The target was a glycoside hydrolase family 2 catalytic domain-containing protein from Rhabditida, possibly a single domain of it.

Target sequence: MLKLACRRRGDLLDIICINRYFGWYIDTGYLETINHSWVFEVNNWKLRYNKPIIVSEYGAEALPGLNQDPSHVFSEQYQQELLKQTHYAFDILRKTHAITGEMIWNLADFMTADAVTRVVGNHKGVLTRNRQPKMAAYILKNRYENLEKMKD

The starting design, a 72-residue minibinder: GSYRAVLSARSRSSDDERGKLAVFTHDDLDRLRRIAREAARFLRSRARGDPDIYVVFRIYLGDDEVDSEEIR

A model of the two together, with the target as the first chain:
Amino acid sequence: MLKLACRRRGDLLDIICINRYFGWYIDTGYLETINHSWVFEVNNWKLRYNKPIIVSEYGAEALPGLNQDPSHVFSEQYQQELLKQTHYAFDILRKTHAITGEMIWNLADFMTADAVTRVVGNHKGVLTRNRQPKMAAYILKNRYENLEKMKD
Amino acid sequence: GSYRAVLSARSRSSDDERGKLAVFTHDDLDRLRRIAREAARFLRSRARGDPDIYVVFRIYLGDDEVDSEEIR
Repeated sequence: MLKLACRRRGDLLDIICINRYFGWYIDTGYLETINHSWVFEVNNWKLRYNKPIIVSEYGAEALPGLNQDPSHVFSEQYQQELLKQTHYAFDILRKTHAITGEMIWNLADFMTADAVTRVVGNHKGVLTRNRQPKMAAYILKNRYENLEKMKD
Repeated sequence: GSYRAVLSARSRSSDDERGKLAVFTHDDLDRLRRIAREAARFLRSRARGDPDIYVVFRIYLGDDEVDSEEIR
């Protein structure tokens, strides 16, 4: 099990970066645990450090075109639902000033050098490698539109 | 009130916005600027395989843009 605080070589950043994939790498398939897990994790970091906190990575894989009812891990519906639950937690954390913001992993799918030799890529994008939207793309678009409009 | 930093990916060739990358909020403008700059550098490093993309942040208070910086 790997919990990451964001660090750069040589020095700690003035910013705490948290990356977690609740509902994907931890408690896989259990959407109902995501909210509590994020709130608990972040509040523990806040108790330990007097620094701004951002979520540097969150998300889930979805294979383009895989649509299921009921939703299962790797479906587009599951990615969408995971993002909704995660954003609900982040709204709680922003309201209490526990996080400054979040960055999704990732906007688009990509193929690595490993993927050239294998049919293995990173499918955590809300867009396909060719920038076509998955279901979660609309969730993320609405998220940023709402965040842009937020005032005190 | 609080300040809001909006980070966007933009195209070098067309100078069009390709999408939002993040939104940060903070009470302190100087601290938010530092956060936005570090996050933009991080996001640019993620996109280094695409030479057409650069990152911009813009900081707002209400509707007023109070700062911006391109991270090329």

The site centred on the target's stretch from Thr100 to Leu107, flanked by a hydrophobic patch around Ile54 and Met103 and by a helix bearing Tyr144 and Glu148. The binder laid its second strand along this stretch and its helix over the patch. All structures and changes in binding described here came from computation, not from experiment. Each candidate was compared with the baseline, the best design up to that point.

## Candidate 1: Val23 to Tyr

Changing the binder's Val23 to Tyr left predicted affinity about the same. On the second strand, valine had touched the target's Leu147 and made a backbone hydrogen bond to Arg94. Tyrosine lay against the target's Arg94, Tyr144 and Leu147 and paired its backbone with Glu102. The binder's Arg4 and Val6 lost their packing on target Glu148, which may have offset the gains.

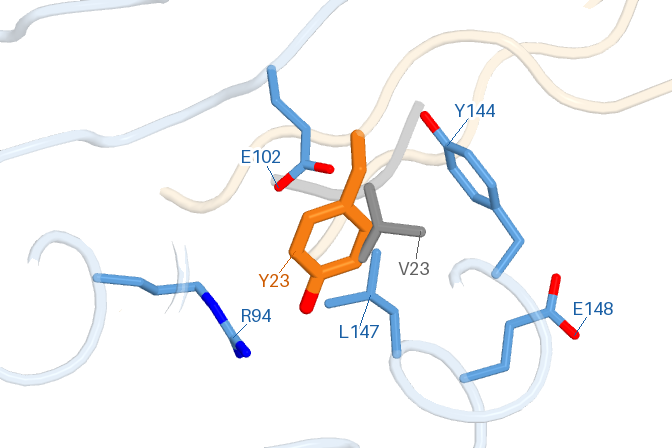
Binder Val23 (old side chain, gray) to Tyr (new, orange), with target Arg94, Glu102, Tyr144 and Leu147 in blue. These views use one predicted model apiece and draw its polar contacts as dashes; some don't hold up in repeat predictions, and the text doesn't count them.

## Candidate 2: Leu21 to Tyr, Phe24 to Asn

With Leu21 to Tyr and Phe24 to Asn, the binder ranked far lower and had no reliable pose. On the second strand, Leu21 had rested on the target's Leu107, while Phe24 had covered its Ile54, Thr100, Gly101 and Met103. A small polar amide would replace that ring poorly, though either substitution could have been responsible.

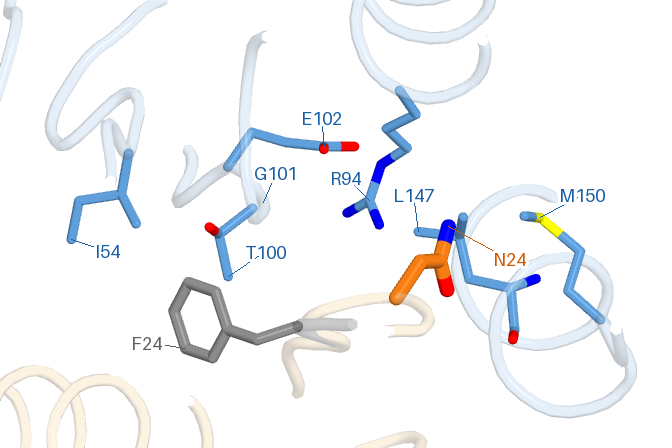
Phe24 to Asn, overlaid on the baseline pose, near target Ile54, Thr100 and Gly101.

## Candidate 3: Leu21 to Phe, Phe24 to Tyr

Predicted affinity fell sharply when the binder's Leu21 became Phe and Phe24 became Tyr. Both changes were chemically modest, yet the model could no longer place the binder with confidence. A ring may have been too bulky against the target's Leu107, or a hydroxyl unwelcome beside its Ile54 and Met103.

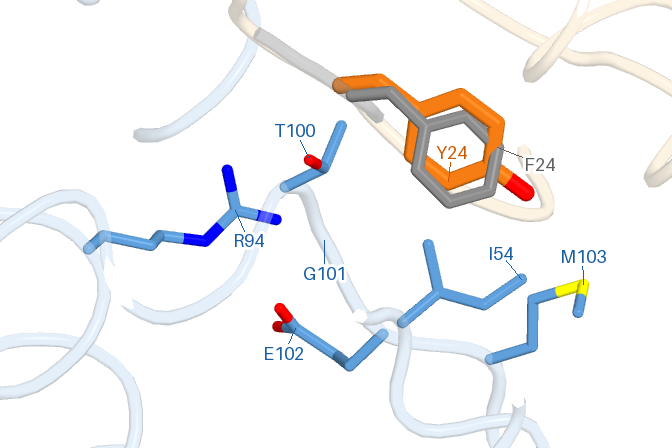
Phe24 to Tyr, overlaid on the baseline pose, near target Ile54, Gly101 and Met103.

## Candidate 4: Ala22 to Met, Phe42 to Ile

Ala22 to Met with Phe42 to Ile was expected to hurt greatly. The binder's Ala22, on the second strand, had only grazed the target's Glu102, Met103 and Tyr144, and its helical Phe42 had leaned on Met103. No dependable pose remained. Methionine may have crowded the strand, or the shorter isoleucine may have left a gap.

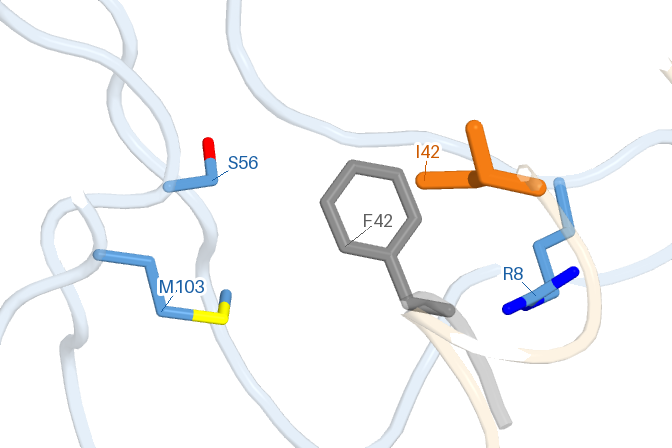
Phe42 to Ile, overlaid on the baseline pose, near target Ser56 and Met103.

## Candidate 5: Ser2 to Met, Asp63 to Asn

The binder ranked lower with Ser2 to Met and Asp63 to Asn, both in loops. Ser2 had brushed the target's Asp152, and Asp63 had formed a salt bridge with its Lys151. Neither replacement kept a steady contact. Losing the charge pair was the likelier cause, but it was not tested alone.

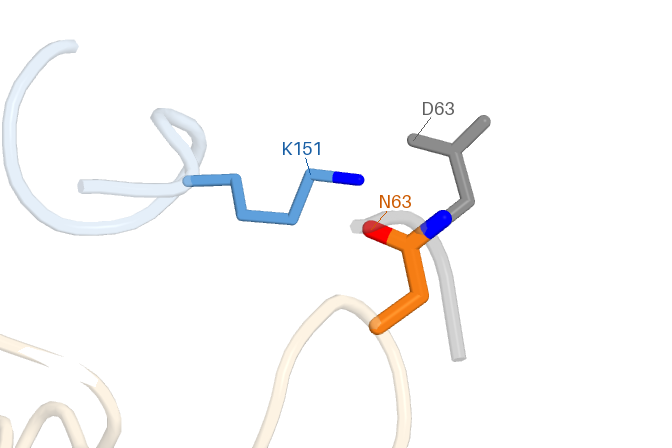
Asp63 to Asn beside target Lys151.

## Candidate 6: Leu32 to Lys

Leu32 to Lys, in the helix, made the binder far less likely to bind, by the model, and left its placement uncertain. Leucine had scarcely reached the target's Thr100, so the contacts did not explain this. Perhaps a charge here disturbed the packing of the binder's helix against its own strands.

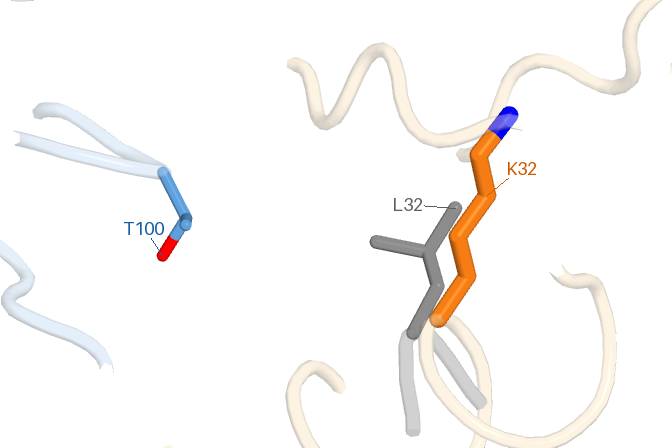
Leu32 to Lys beside target Thr100.

## Candidate 7: Leu43 to Phe

Leu43 to Phe was expected to make little difference to affinity. This position on the binder's helix kept its contact with the target's Met103, and the ring also reached Trp105. However, binder Phe24 lost contact with Met103, and binder Arg46 lost its hydrogen bond to the backbone of target Ile104. The extra bulk seemed to trade some contacts for others.

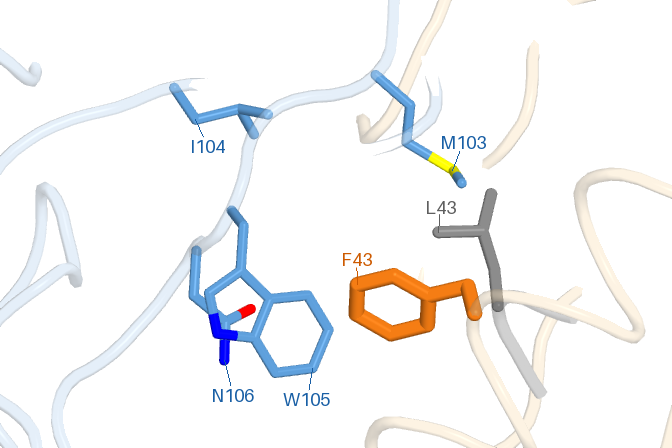
Leu43 to Phe beside target Met103 and Trp105.

## Candidate 8: Val6 to Ala, Thr25 to Ser

Together, the binder's Val6 to Ala and Thr25 to Ser were expected to reduce affinity severely, and no clear pose emerged. Val6, on the first strand, had touched the target's Glu148, while Thr25, on the second, had paired backbones with its Thr100. Both substitutions removed β-branching, which favors strands, so the binder's sheet may have weakened.

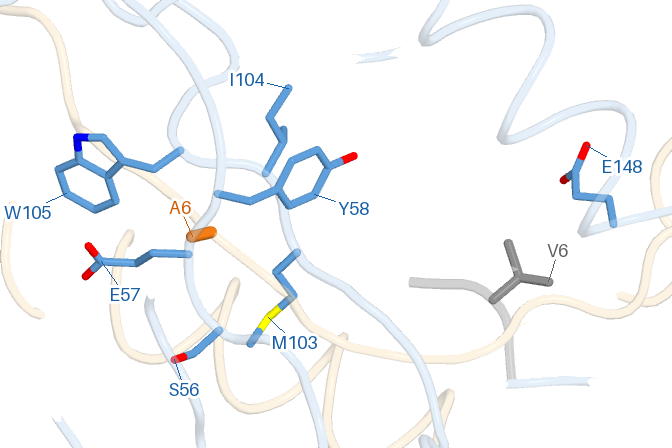
Val6 to Ala, overlaid on the baseline pose, with target Met103, Trp105 and Glu148.

## Candidate 9: Phe24 to Lys, Ile35 to Trp

Phe24 to Lys with Ile35 to Trp ranked far lower, and the binder's position became unresolved. Lysine would bring a charge to the target's Ile54 and Met103, where the ring had been. On the binder's helix, Ile35 had fitted against target Ile15 and Thr100, a space that tryptophan might overfill.

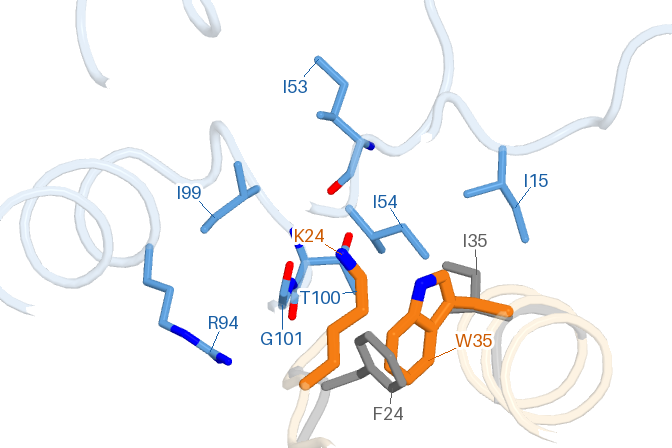
Phe24 to Lys and Ile35 to Trp, overlaid on the baseline pose, near target Ile15, Ile54 and Thr100.

## Candidate 10: Lys20 to Arg, Phe24 to Arg

Changing the binder's Lys20 and Phe24 both to Arg brought a steep fall in predicted affinity and no trustworthy pose. Lys20, on the second strand, had lain along the target's Tyr144 and formed a salt bridge with Glu148. Arginine preserved that charge, so suspicion fell more on putting a cation in the hydrophobic seat of Phe24.

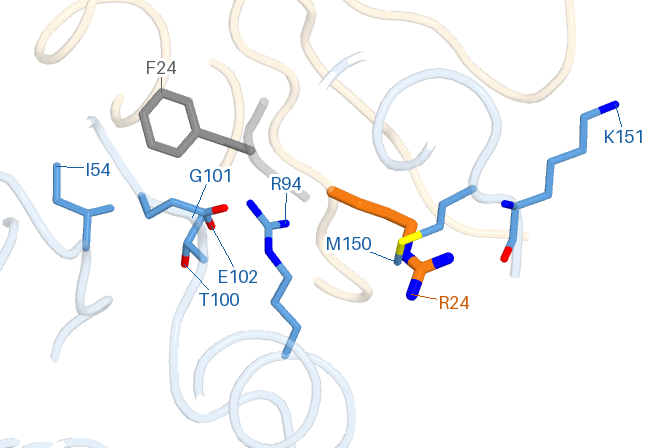
Phe24 to Arg, overlaid on the baseline pose, near target Ile54, Thr100 and Gly101.

## Candidate 11: Ala22 to Tyr

Ala22 to Tyr alone left the binder much less likely to bind, by the model, which found no convincing pose. Alanine's light touch on the target's Glu102, Met103 and Tyr144 apparently did not mean spare room. A large side chain probably obstructed the strand's approach, consistent with the earlier candidate carrying methionine here.

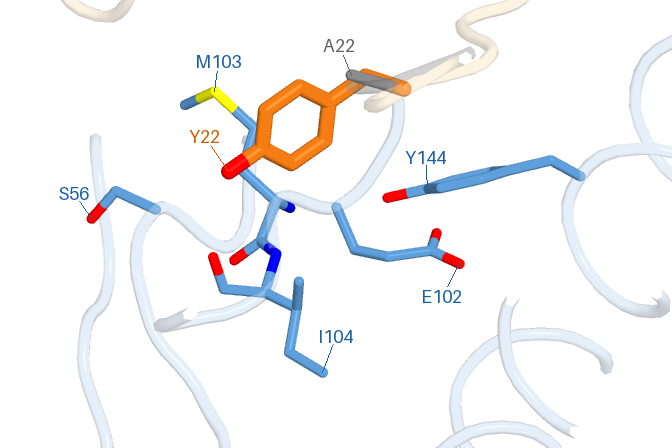
Ala22 to Tyr, overlaid on the baseline pose, near target Glu102, Met103 and Tyr144.

## Candidate 12: Arg18 to Leu

Predicted affinity rose with Arg18 to Leu, and this candidate became the baseline. Early in the binder's second strand, arginine had made no lasting contact, whereas leucine settled against the target's Arg131. Binder Leu21 also gained backbone pairing and packing with target Ile104, while losing its hydrogen bond to Tyr144. Replacing a positive charge near Arg131 with a nonpolar group plausibly let the strand seat better.

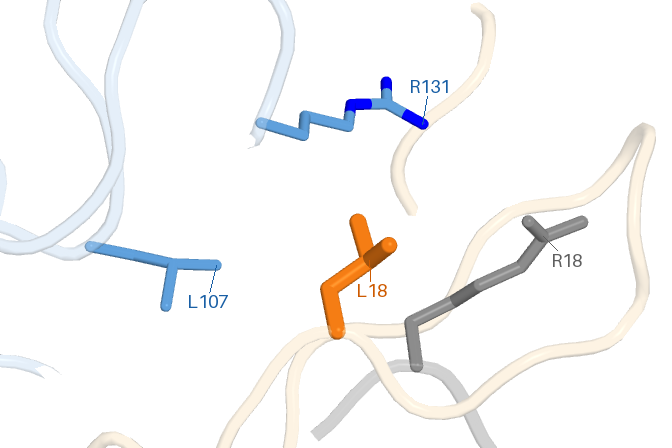
Arg18 to Leu beside target Leu107 and Arg131.

## Candidate 13: Phe24 to His, Glu38 to Asp

The binder's Phe24 to His and Glu38 to Asp were together expected to hurt badly, and the pose became unreliable. Glu38, in the helix, had sat near the target's like-charged Asp11, and aspartate kept that charge. Histidine offered a smaller, more polar ring to target Ile54, Gly101 and Met103. Every candidate replacing Phe24 had ranked far lower, though each carried a second substitution.

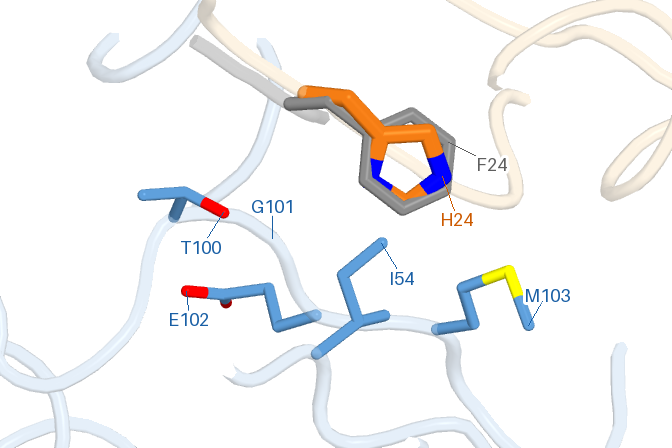
Phe24 to His beside target Ile54, Gly101 and Met103.

## Candidate 14: Lys20 to Glu, Arg34 to Gln

With Lys20 to Glu and Arg34 to Gln, the binder ranked far lower and could not be placed reliably. Its helical Arg34 had no consistent target contact, but Lys20 had lain against the target's Tyr144 and Glu145 and bridged to Glu148. Reversing that charge probably turned attraction into repulsion.

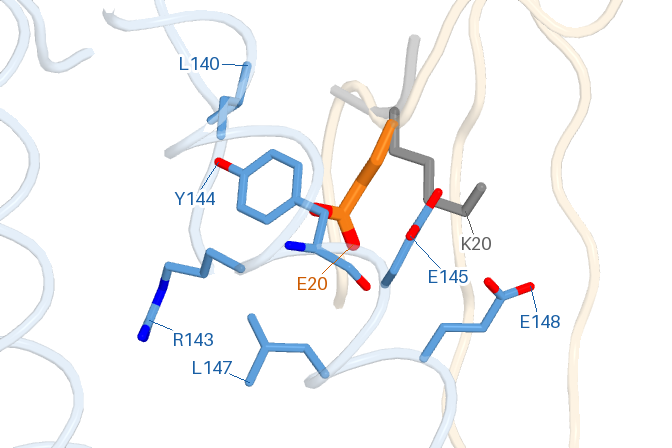
Lys20 to Glu, overlaid on the baseline pose, near target Tyr144, Glu145 and Glu148.

## Candidate 15: Arg4 to Gln, Phe42 to Tyr

Arg4 to Gln with Phe42 to Tyr ranked about level with the baseline and was not kept. On the binder's first strand, Arg4 had packed against the target's Glu148 and Met150 and hydrogen-bonded to their backbones; glutamine bonded to the backbone of Leu147 instead. Binder Tyr42 stayed on target Met103 and added a hydrogen bond to Glu57. Both changes may have been neutral, or they may have cancelled.

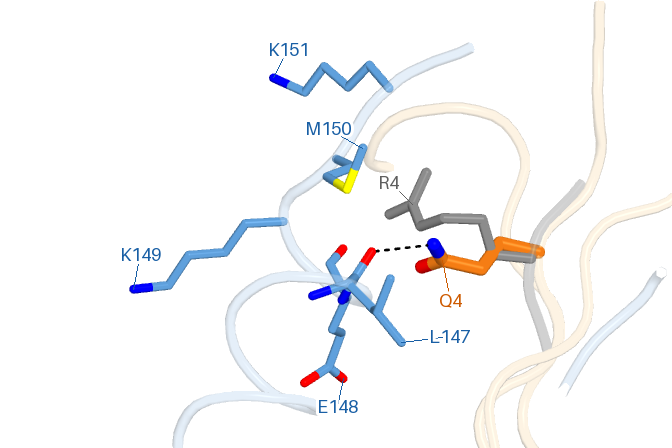
Arg4 to Gln beside target Leu147, Glu148 and Met150.

## Candidate 16: Ser11 to Asp, Ala39 to Met

Ser11 to Asp with Ala39 to Met was expected to enhance affinity, and both were carried forward. On the binder's first strand, Ser11 had just reached the target's Arg131; aspartate formed a salt bridge with it, as binder Asp52 lost its own. In the helix, Ala39 had hardly met target Met103, whereas methionine packed against both Ile54 and Met103. Charge pairing and hydrophobic filling could each have contributed.

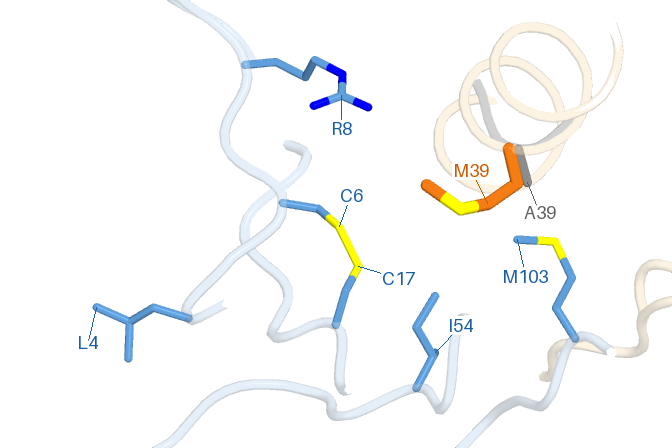
Ala39 to Met beside target Ile54 and Met103.

## Candidate 17: Gly19 to Met, Thr25 to Asp

Gly19 to Met with Thr25 to Asp, both on the binder's second strand, ranked higher and gave the new baseline. Glycine had only skimmed the target's Leu107, but methionine reached into a largely hydrophobic pocket formed by Leu107, Val126, Ala137, Leu140 and Lys141. Asp25 kept threonine's backbone pairing with target Thr100 and added a salt bridge to Arg94. Binder Arg4 meanwhile shifted from target Glu148 and Met150 to Leu147, near Arg94. Neither substitution could be credited alone.

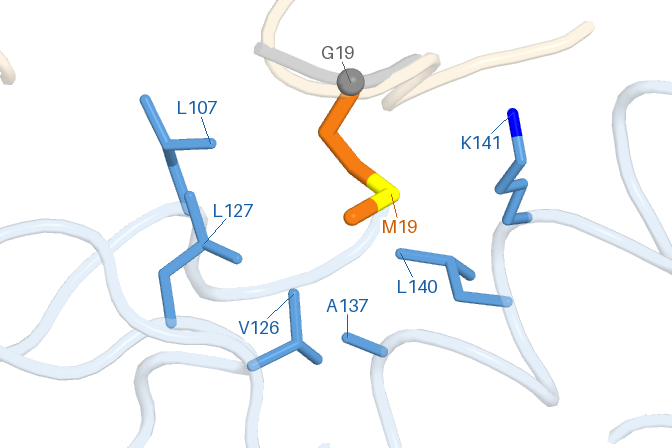
Gly19 to Met among target Leu107, Val126, Ala137, Leu140 and Lys141.

## Candidate 18: Arg4 to Phe, Ile53 to Phe

Predicted affinity fell when the binder's Arg4 and Ile53 both became Phe. Phe4 packed against the target's Leu147, Glu148 and Lys151 and removed a like charge near Arg94, but gave up the hydrogen bond to Leu147's backbone. On the binder's third strand, Phe53 touched target Leu107 as isoleucine had. With mixed changes elsewhere, the contacts offered no clear explanation.

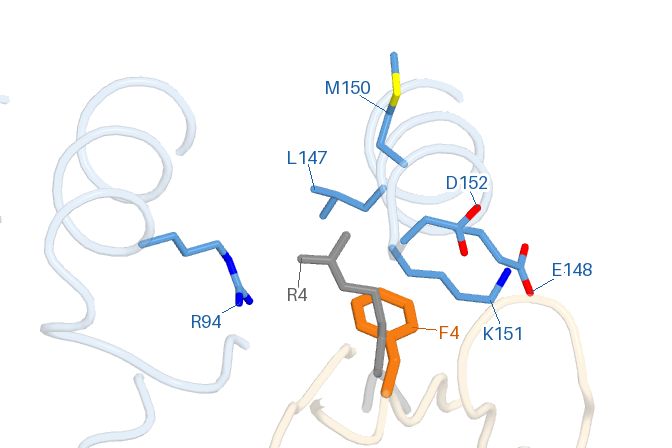
Arg4 to Phe beside target Arg94, Leu147, Glu148 and Lys151.

## Candidate 19: Arg4 to Tyr, Leu21 to Lys

Arg4 to Tyr with Leu21 to Lys was expected to reduce affinity greatly, and no credible pose survived. The binder's Arg4 had bonded to the backbone of target Leu147, while Leu21 had paired with the backbone of target Ile104 and packed on Ile104 and Leu107. Since other candidates had changed Arg4 and kept a pose, a charge in Leu21's hydrophobic surroundings seemed the likelier cause.

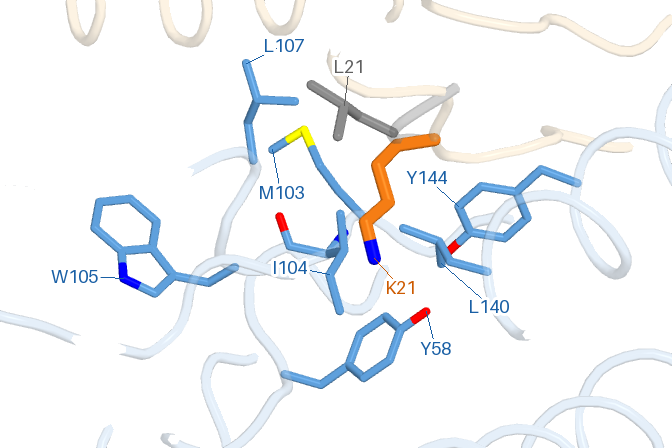
Leu21 to Lys, overlaid on the baseline pose, near target Ile104, Leu107 and Tyr144.

## The final design

Candidate 17 was the best overall, combining Ser11 to Asp, Arg18 to Leu, Gly19 to Met, Thr25 to Asp and Ala39 to Met. It ranked far higher than the start in predicted binding, with a confidently modelled interface.

Final sequence: GSYRAVLSARDRSSDDELMKLAVFDHDDLDRLRRIAREMARFLRSRARGDPDIYVVFRIYLGDDEVDSEEIR

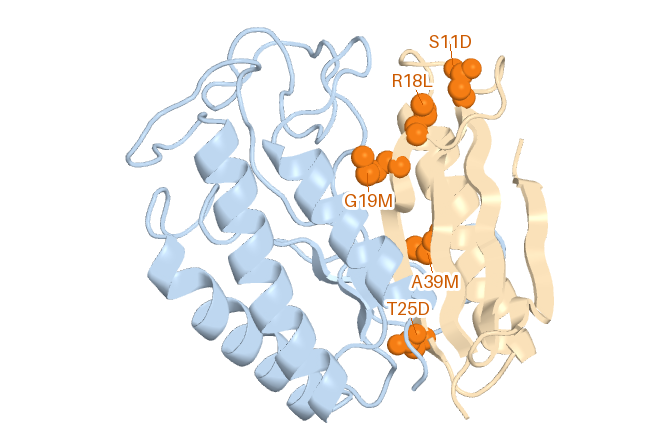
The final complex, with the target pale blue, the binder pale orange and side chains that differ from the start as orange spheres.

## What the target wanted

The predictions favored a binder strand paired with the backbone of the target's Thr100, Glu102 and Ile104, through binder positions 25, 23 and 21. Along that strand they favored leucine at 18 against target Arg131, methionine at 19 in the pocket by Val126 and Leu140, leucine at 21 on Leu107, a small residue at 22, and phenylalanine at 24 over Ile54 and Met103. The binder's helix covered that same patch with hydrophobic side chains at 39, 42 and 43.

Around this core, the favored designs matched charges: binder Asp11, Asp25 and Asp63 met target Arg131, Arg94 and Lys151, and binder Lys20 met target Glu148. Most of these preferences were inferred from paired substitutions; of the changes retained, only leucine at 18 was tested alone.

The predictions argued most directly against tyrosine at binder position 22 and lysine at 32. Less directly, they disfavored replacing the binder's Phe24 or Leu21, reversing the charge at 20, or removing it at 63. Larger rings at 23 and 43 brought no predicted gain, and the higher-ranking candidates all put a hydrophobic side chain where the binder had made little or no contact.